The binder covers a patch of the bacterial nucleoid-associated protein CML13_02905 where a serine-bearing strand runs into a glycine-rich loop, beside a helical surface studded with glutamates. The binder is a nanobody (VHH) of 117 residues, numbered sequentially along its chain and not by an antibody scheme.

Target sequence: MAGVGKLLKQAQKMQKQMEAVQAELSNTILEVSSGGGAINVKINGQGEFQAFKIDPEFLKEDAEFVEETLLAAVQEAATKAKETSEEAMGAVTGGMGGFPGLM

Starting binder: QVQLQESGGGLVQAGGSLRLSCKASGIILSNTETTWYRQAPGKERELVALIYTSGKARTVDSVKGRFTISRDNVQNTVYLEMNNLKPEDTAVYYCNALYIRDNLQYWGQGTQVTVSS

In silico complex, binder last:
Amino acid sequence: MAGVGKLLKQAQKMQKQMEAVQAELSNTILEVSSGGGAINVKINGQGEFQAFKIDPEFLKEDAEFVEETLLAAVQEAATKAKETSEEAMGAVTGGMGGFPGLM
Amino acid sequence: QVQLQESGGGLVQAGGSLRLSCKASGIILSNTETTWYRQAPGKERELVALIYTSGKARTVDSVKGRFTISRDNVQNTVYLEMNNLKPEDTAVYYCNALYIRDNLQYWGQGTQVTVSS
């Protein structure tokens, strides 16, 4: 039973590390482009969209073309944010490897 | 290193046709969003046609029905088939390859298209 307090402290340390990584991800800006650069999208590491920039000349194209090109950027931005978050969180949980039953 | 080489430009009479090619080395175009741009003298560069990574193609309204973009994955080449050419199509045509996720763009050196009336 000597290990129970040690496991609790390790779990608390992991929780603090996860909270710190999540805060850091909120401040991490990821950027993608589509339409040959006509559309630029910024998203943070928590998957919160920060900005869209669209070339005014491209906005003159038909709506379907603009929508499809924007969707391409948005989908890649979301994927990039998810992968960035998973990699960052994986580093924290991997550092606690051998901590059975926690998560 | 990454290189995009445009070819197929030239002088053509109005109503004629040209086929531009953009052959890539150092990247795989099917992993990129590939775009044809053009720039006429004294004007800003403008998007003409785009092919998504999926292979779906789009053209701007001013060339709709006249220009077709396509990709040959075996030859690692993107084409612009230009039909019913007009003098206002006269420009240097540039190929652009964009990795959407990395926000990295590569440009070719351009090929001149001149349409005489």
């Amino acid at each position: 039973m000597a290990g129970v307090g040690k496991l609790l402290k390790q779990a608390q340390k992991m929780q603090k590390q996860m909270e710190a990584v999540q805060a850091e991800l909120s401040n991490t800006i990821l950027e993608v482009s589509s339409g040959g650069g006509a559309i630029n999208v910024k998203i943070n590491g928590q998957g919160e969209f920060q900005a869209f920039k669209i070339d005014p000349e491209f906005l003159k194209e038909d709506a379907e073309f603009v929508e499809e090109t924007l969707l391409a950027a948005v989908q890649e931005a979301a994927t990039k944010a998810k992968e960035t978050s998973e990699e960052a969180m994986g580093a924290v949980t991997g550092g606690m490897g051998g901590f059975p039953g926690l998560m | 290193q990454v290189q995009l080489q445009e070819s197929g430009g030239g002088l053509v009479q109005a109503g004629g046709s040209l086929r531009l090619s953009c052959k890539a080395s150092g990247i795989i175009l099917s992993n990129t969003e590939t775009t044809w741009y053009r720039q006429a003298p004294g004007k800003e560069r403008e998007l003409v046609a785009l092919i998504y990574t999926s292979g779906k193609a789009r053209t701007v309204d001013s060339v709709k029905g006249r220009f077709t973009i396509s990709r040959d994955n075996v030859q690692n080449t993107v084409y612009l088939e230009m039909n019913n050419l007009k003098p206002e199509d006269t420009a240097v045509y540039y190929c652009n390859a964009l990795y959407i996720r990395d926000n990295l763009q590569y440009w070719g050196q351009g090929t001149q298209v001149t349409v005489s009336s």

At the outset, the binder's CDR3 lies along the target strand at Ser33 and Ser34 and reaches the helical residues Glu76, Lys80 and Glu83. CDR2 sits against target Glu64, Phe65, Glu68 and Thr69, while binder Glu33 and Tyr37 hydrogen-bond to the backbone of target Gly35 and Gly36.

All structures and outcomes here are computed predictions, and no binding has been measured. Each round makes substitutions in the template, meaning the best binder so far.

## Round 1: Ile100Val

Binder Ile100, in CDR3, shares a backbone hydrogen bond with target Ser33 and rests against Ser33, Ser34 and Glu76. Effect on affinity of Ile100Val: none expected. Valine keeps all these contacts, which suggests that isoleucine's extra methyl group adds little. The template is unchanged.

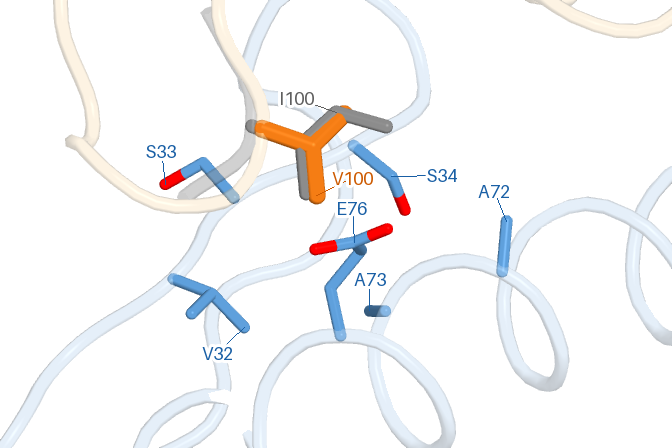
Ile100Val near target Ser33, Ser34 and Glu76, with the old side chain gray, the new one orange and target residues blue. In every panel, a dashed line is a polar contact in that particular model; the description keeps to bonds found in a majority of the models.

## Round 2: Tyr52Thr + Asn103Glu

Binder Tyr52, in CDR2, lies against target Glu68 and Thr69 and hydrogen-bonds to the latter, while Asn103, in CDR3, hydrogen-bonds to target Ser33. The binder is changed at both sites, and what follows for predicted binding is impairment. Neither new residue can be placed reliably. Losing the ring or adding a carboxylate near an acidic surface could each be responsible, and the pair is dropped.

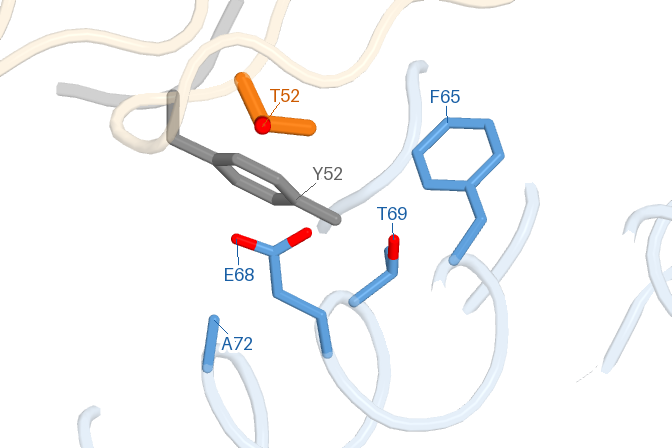
Tyr52Thr beside target Phe65, Glu68, Thr69 and Ala72.

## Round 3: Tyr52Phe + Gln105Phe

Binder Tyr52 hydrogen-bonds to target Thr69, and Gln105, in CDR3, only grazes target Gly36 and Gly37. Computationally, the binder carrying phenylalanine at both positions binds favorably compared with the template.

Phe52 gives up the hydrogen bonds but covers target Glu68, Thr69 and Ala72. Phe105 settles onto target Ser33, Gly36 and Gly37, plausibly because glycines leave their backbone open to a flat ring. Elsewhere, binder Leu47, Ile100 and Arg101 pick up target Phe58, Val32 and Thr79 respectively, though Ile100 loses its backbone hydrogen bond. Neither substitution can be credited alone, and both enter the template.

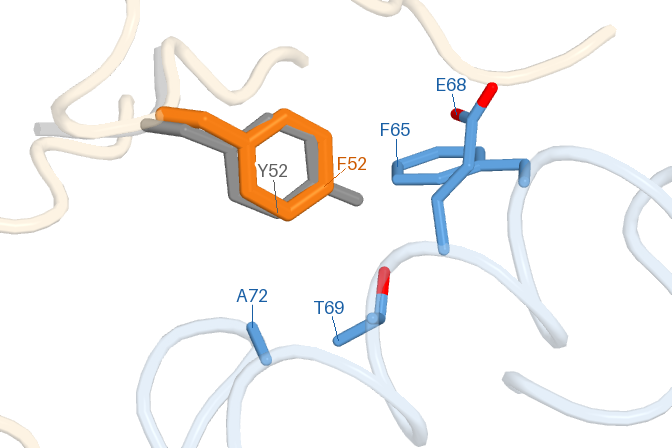
Tyr52Phe beside target Phe65, Glu68, Thr69 and Ala72.

## Round 4: Asn103Tyr

Binder Asn103 now touches target Glu31 and Val32 and hydrogen-bonds to both the backbone and side chain of Ser33. On the matter of Asn103Tyr, predicted binding suffers greatly. Tyrosine forms hydrogen bonds to target Glu31 and Asn40 but none to Ser33. The short amide probably fits the strand in a way these new bonds cannot replace, and Asn103 stays.

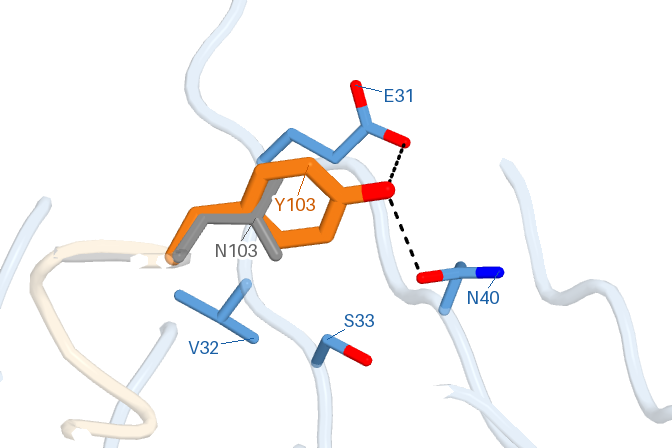
Asn103Tyr with target Glu31, Val32, Ser33 and Asn40.

## Round 5: Phe105Tyr

Binder Phe105 lies over target Ser33, Gly36 and Gly37. Expected effect on affinity of Phe105Tyr: strongly detrimental. Tyrosine stays on the glycines and hydrogen-bonds to Ser33, but binder Arg101 loses its salt bridge to target Glu76, and binder Asn103 leaves target Val32. Accommodating the hydroxyl may shift the rest of CDR3. The template keeps Phe105.

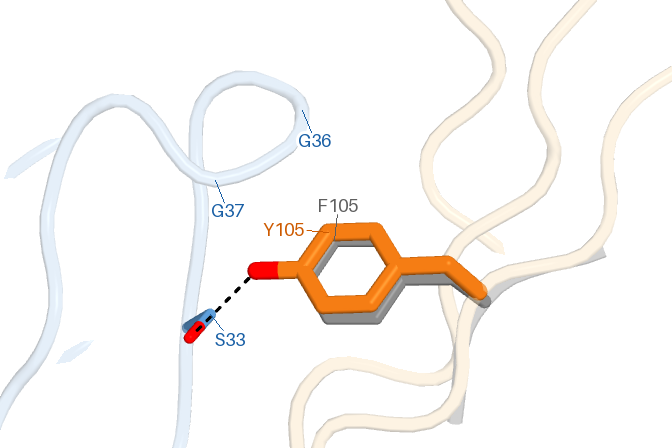
Phe105Tyr with target Ser33, Gly36 and Gly37.

## Round 6: Thr59Phe

Binder Thr59, in CDR2, makes only glancing contact with target Phe65. It is changed to phenylalanine, and what follows is impairment of modelled binding. The ring merely brushes target Glu61 and Phe65, while binder Tyr37 loses contacts with the glycine loop and Leu47 leaves target Phe58. The added bulk seems to disturb the framework contacts for little return, so it is not kept.

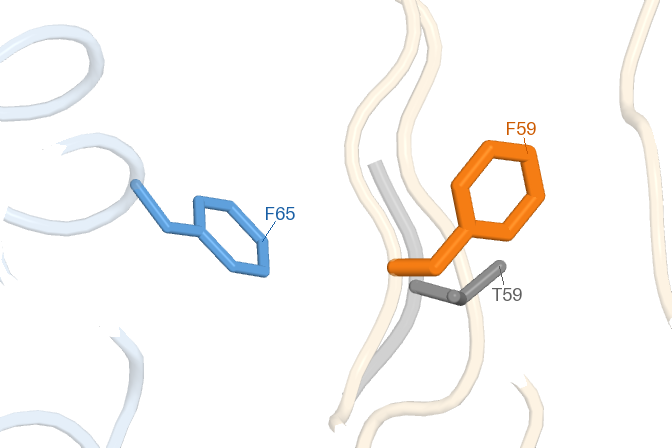
Thr59Phe near target Phe65.

## Round 7: Lys56Arg

Binder Lys56, in CDR2, leans on target Glu68 and forms a salt bridge with it. Computationally, the binder carrying Lys56Arg binds comparably to the template. Arginine makes the same contacts, so either positive side chain appears to serve. Lys56 remains.

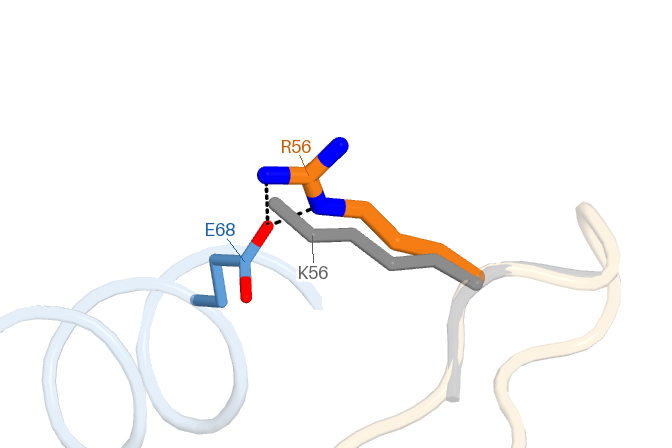
Lys56Arg next to target Glu68.

## Round 8: Arg101Lys + Phe105Gln

Binder Arg101, in CDR3, forms salt bridges with target Glu76 and Glu83 and touches Thr79 and Lys80, while Phe105 covers the target's glycine loop. With this pair of substitutions, predicted binding suffers severely. Lys101 keeps the bridge to Glu83 but not to Glu76, and Gln105 scarcely reaches the glycines. Binder Glu33 and Tyr37 also each lose a hydrogen bond to that loop. Either substitution could account for the decline, and neither is carried forward.

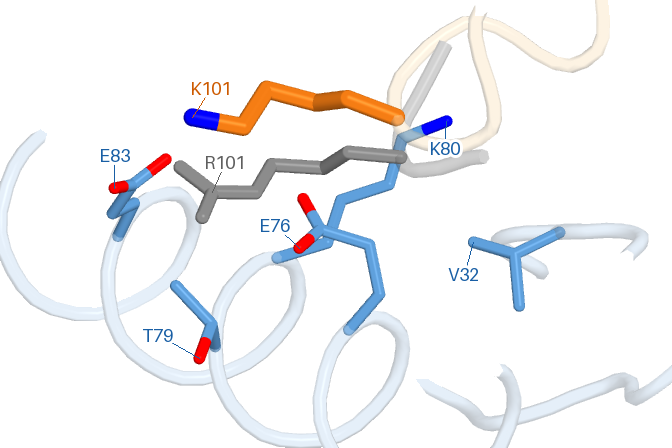
Arg101Lys among target Glu76, Thr79, Lys80 and Glu83.

## Round 9: Leu50Tyr

Binder Leu50, in CDR2, sits against target Gly35 and Phe65, where loop and helix come together. Predicted effect on affinity of Leu50Tyr: strongly detrimental. No dependable pose emerges, so contacts cannot explain the result, though a long, rigid ring may simply not fit. Leu50 is retained.

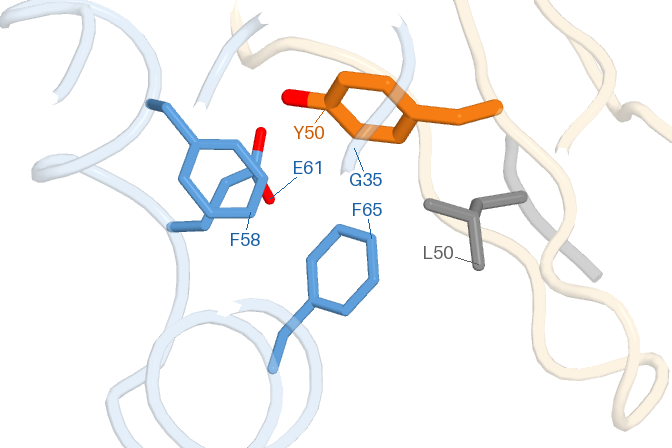
Leu50Tyr among target Gly35, Phe58, Glu61 and Phe65.

## Round 10: Ile100Met + Phe105Gln

Binder Ile100 touches target Val32, Ser33, Ser34 and Glu76, and Phe105 rests on target Ser33, Gly36 and Gly37. Both are changed, and what follows for computed binding is no net effect.

Met100 trades target Ser34 for Ala72 and restores the backbone hydrogen bond with Ser33. Gln105 only skims the glycines, and binder Glu33 and Tyr37 lose contacts there. Methionine may offset the missing ring, or the ring may be worth little alone; this round cannot tell. The template stands.

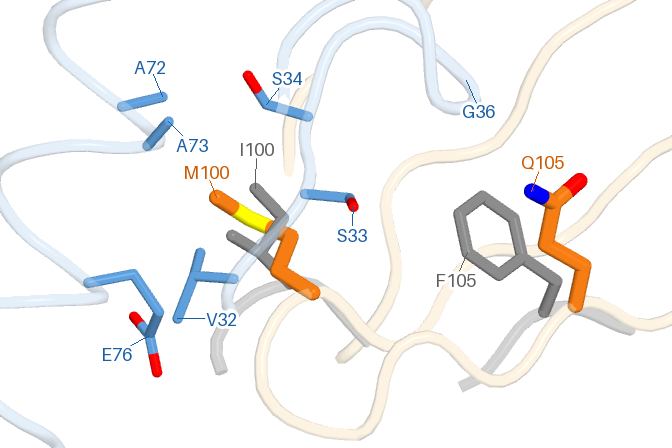
Ile100Met + Phe105Gln with target Val32, Ser33, Ser34, Gly36, Ala72 and Glu76.

## Round 11: Arg101Tyr

Binder Arg101 bridges target Glu76 and Glu83, and its backbone hydrogen-bonds to target Lys80. Computationally, the binder carrying Arg101Tyr binds unfavorably compared with the template. Tyrosine retains only a faint contact with Lys80. A neutral ring cannot form either salt bridge, which is the likely cost, and Arg101 stays.

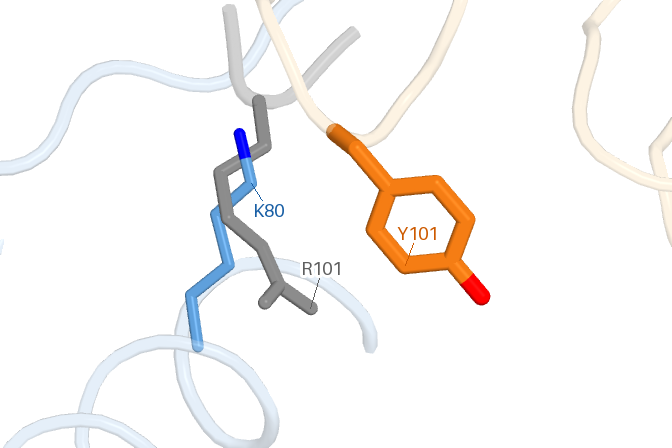
Arg101Tyr near target Lys80, with the old binder laid onto the new pose.

## Round 12: Ile100Phe + Phe105Ser

Binder Ile100 spans from the target strand to Glu76, and Phe105 lies on the target's glycine loop. As for this pair, predicted binding suffers. Phe100 touches only Glu76, and Ser105 makes no lasting contact. The ring may be too bulky for the space between strand and helix, and serine too short to reach the loop, but their effects cannot be separated. Both are discarded.

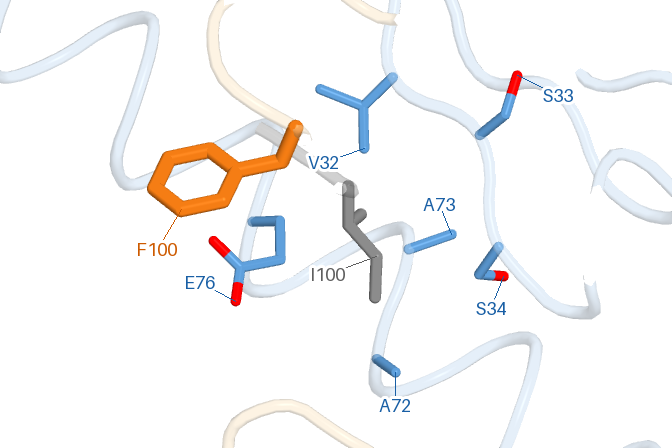
Ile100Phe among target Val32, Ser33, Ser34, Ala72, Ala73 and Glu76.

## Round 13: Thr53Val

Binder Thr53, in CDR2, has no persistent contact with the target. Predicted effect on affinity of Thr53Val: beneficial. Valine has none either. Binder Arg58 regains packing against target Glu64 and binder Leu98 leaves target Gly36, which does not clearly explain the gain. Replacing a hydroxyl with a methyl might influence the shape of CDR2. Val53 joins the template.

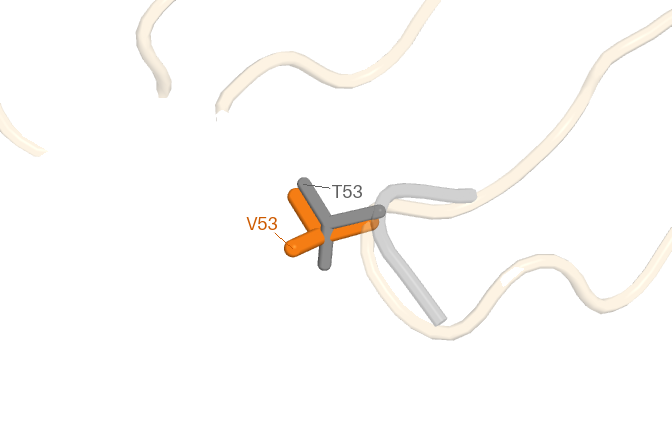
Thr53Val, with no target residue close enough to be drawn.

## Round 14: Asn96Gln

Binder Asn96, at the base of CDR3, just reaches target Gly36. It is lengthened to glutamine, and no net effect on predicted binding follows. Gln96 presses against Gly36 and hydrogen-bonds to its backbone. However, binder Tyr37 loses its bond to target Gly35, and binder Leu47 leaves target Phe58. Gains and losses appear to cancel, and Asn96 is kept.

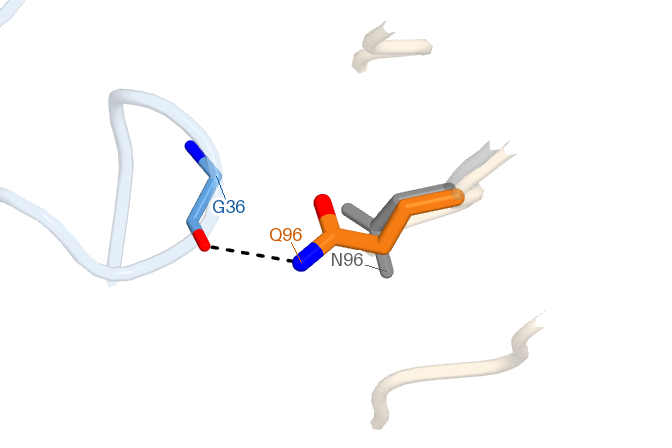
Asn96Gln next to target Gly36.

## Round 15: Leu98Phe + Asn103Asp

Binder Leu98, in CDR3, rests on target Ser33 and Ser34, and Asn103 hydrogen-bonds to target Ser33 beside Glu31. Computationally, the binder carrying both substitutions binds very unfavorably compared with the template. Phe98 touches only Ser33, and Asp103 has no stable hold on the target. Aspartate lacks the amide's hydrogen-bond donor and may be repelled by Glu31, although the bulk of Phe98 could also contribute. The pair is rejected.

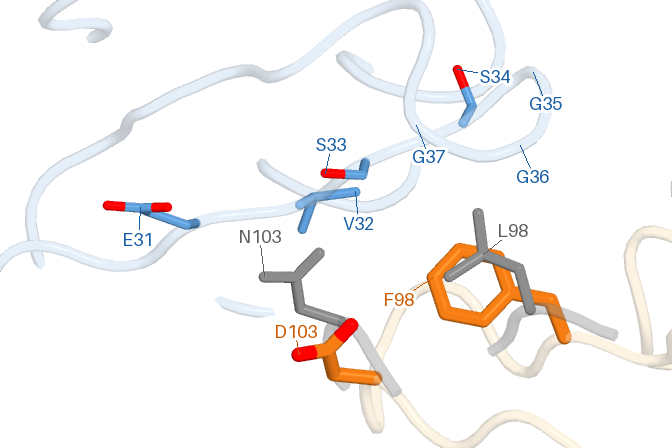
Leu98Phe + Asn103Asp along target Glu31 through Gly37.

## Round 16: Arg101Lys

Binder Arg101 lies along target Glu76, Thr79, Lys80 and Glu83, pairing with both glutamates. On the matter of Arg101Lys alone, modelled binding suffers greatly. Lysine holds Lys80 and the Glu83 salt bridge but loses Glu76 and Thr79. The Glu76 bridge also disappears in round 8, suggesting that charge alone is insufficient and that arginine's longer, broader side chain is needed to span both acids. The template keeps Arg101.

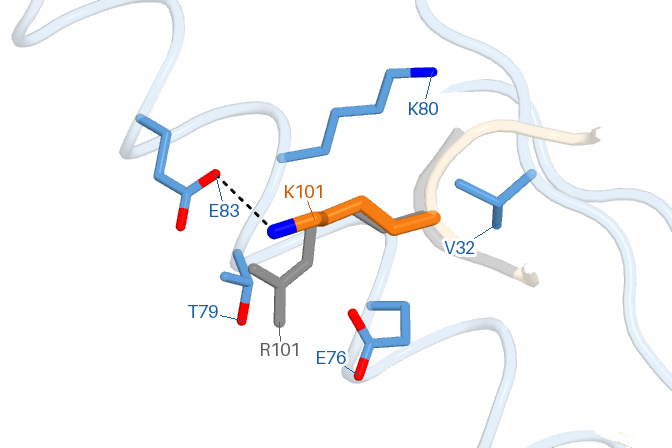
Arg101Lys with target Glu76, Thr79, Lys80 and Glu83.

## Round 17: Tyr99Val

Binder Tyr99 sits within CDR3 without any sustained target contact. Expected effect on affinity of Tyr99Val: detrimental. Valine likewise stays off the target, but binder Arg101 loses its packing against target Thr79 and Lys80. The tyrosine may brace the loop that presents Arg101, and it is retained.

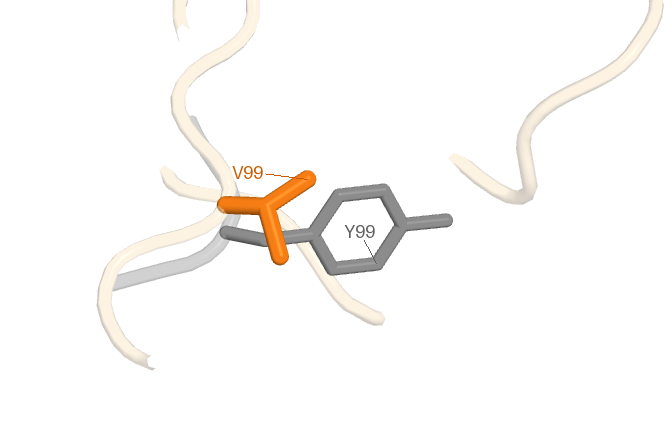
Tyr99Val, with no target residue near enough to be shown.

## The resulting binder

The best design overall carries Tyr52Phe + Thr53Val + Gln105Phe. It is predicted to bind far better than the starting binder, with moderate confidence in the modelled interface.

Final binder: QVQLQESGGGLVQAGGSLRLSCKASGIILSNTETTWYRQAPGKERELVALIFVSGKARTVDSVKGRFTISRDNVQNTVYLEMNNLKPEDTAVYYCNALYIRDNLFYWGQGTQVTVSS

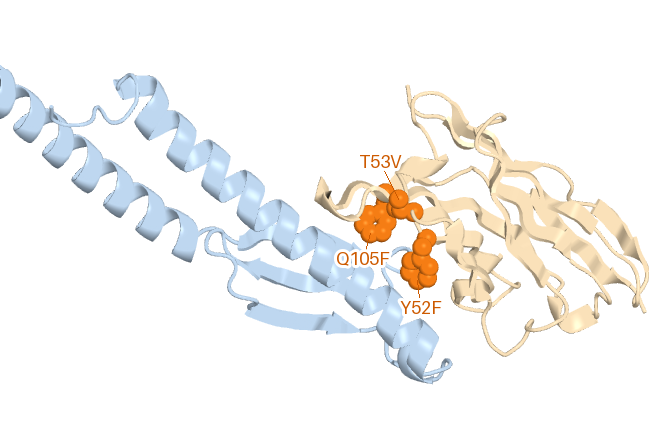
The whole final complex, with the target pale blue, the binder pale orange and the side chains that differ from the start as orange spheres.

## What this target wants

Along the target's acidic helix, the predictions favor positive side chains with suitable reach. Binder position 101 calls for arginine, which spans target Glu76 and Glu83 where lysine and tyrosine do not. Position 56 accepts lysine or arginine opposite target Glu68, and binder Arg58, never varied, pairs with target Glu64 and Glu68.

Along the target strand, they favor asparagine at binder position 103, hydrogen-bonded to Ser33, and an aliphatic side chain at 100, with Leu98 alongside. The glycine loop is held by binder Glu33 and Tyr37 through hydrogen bonds to its backbone, with Leu50 between the loop and target Phe65. Phenylalanines at binder positions 52 and 105 are favored as a pair. Val53 and Tyr99 suggest that residues without steady target contact matter too.

The predictions argue against tyrosine at binder positions 50, 103 and 105 and phenylalanine at 59. Acids at 103 and phenylalanine at 98 or 100 also look unfavorable, though they are tried only alongside other substitutions. A new hydrogen bond is not expected to improve binding here when it displaces contacts the binder already has.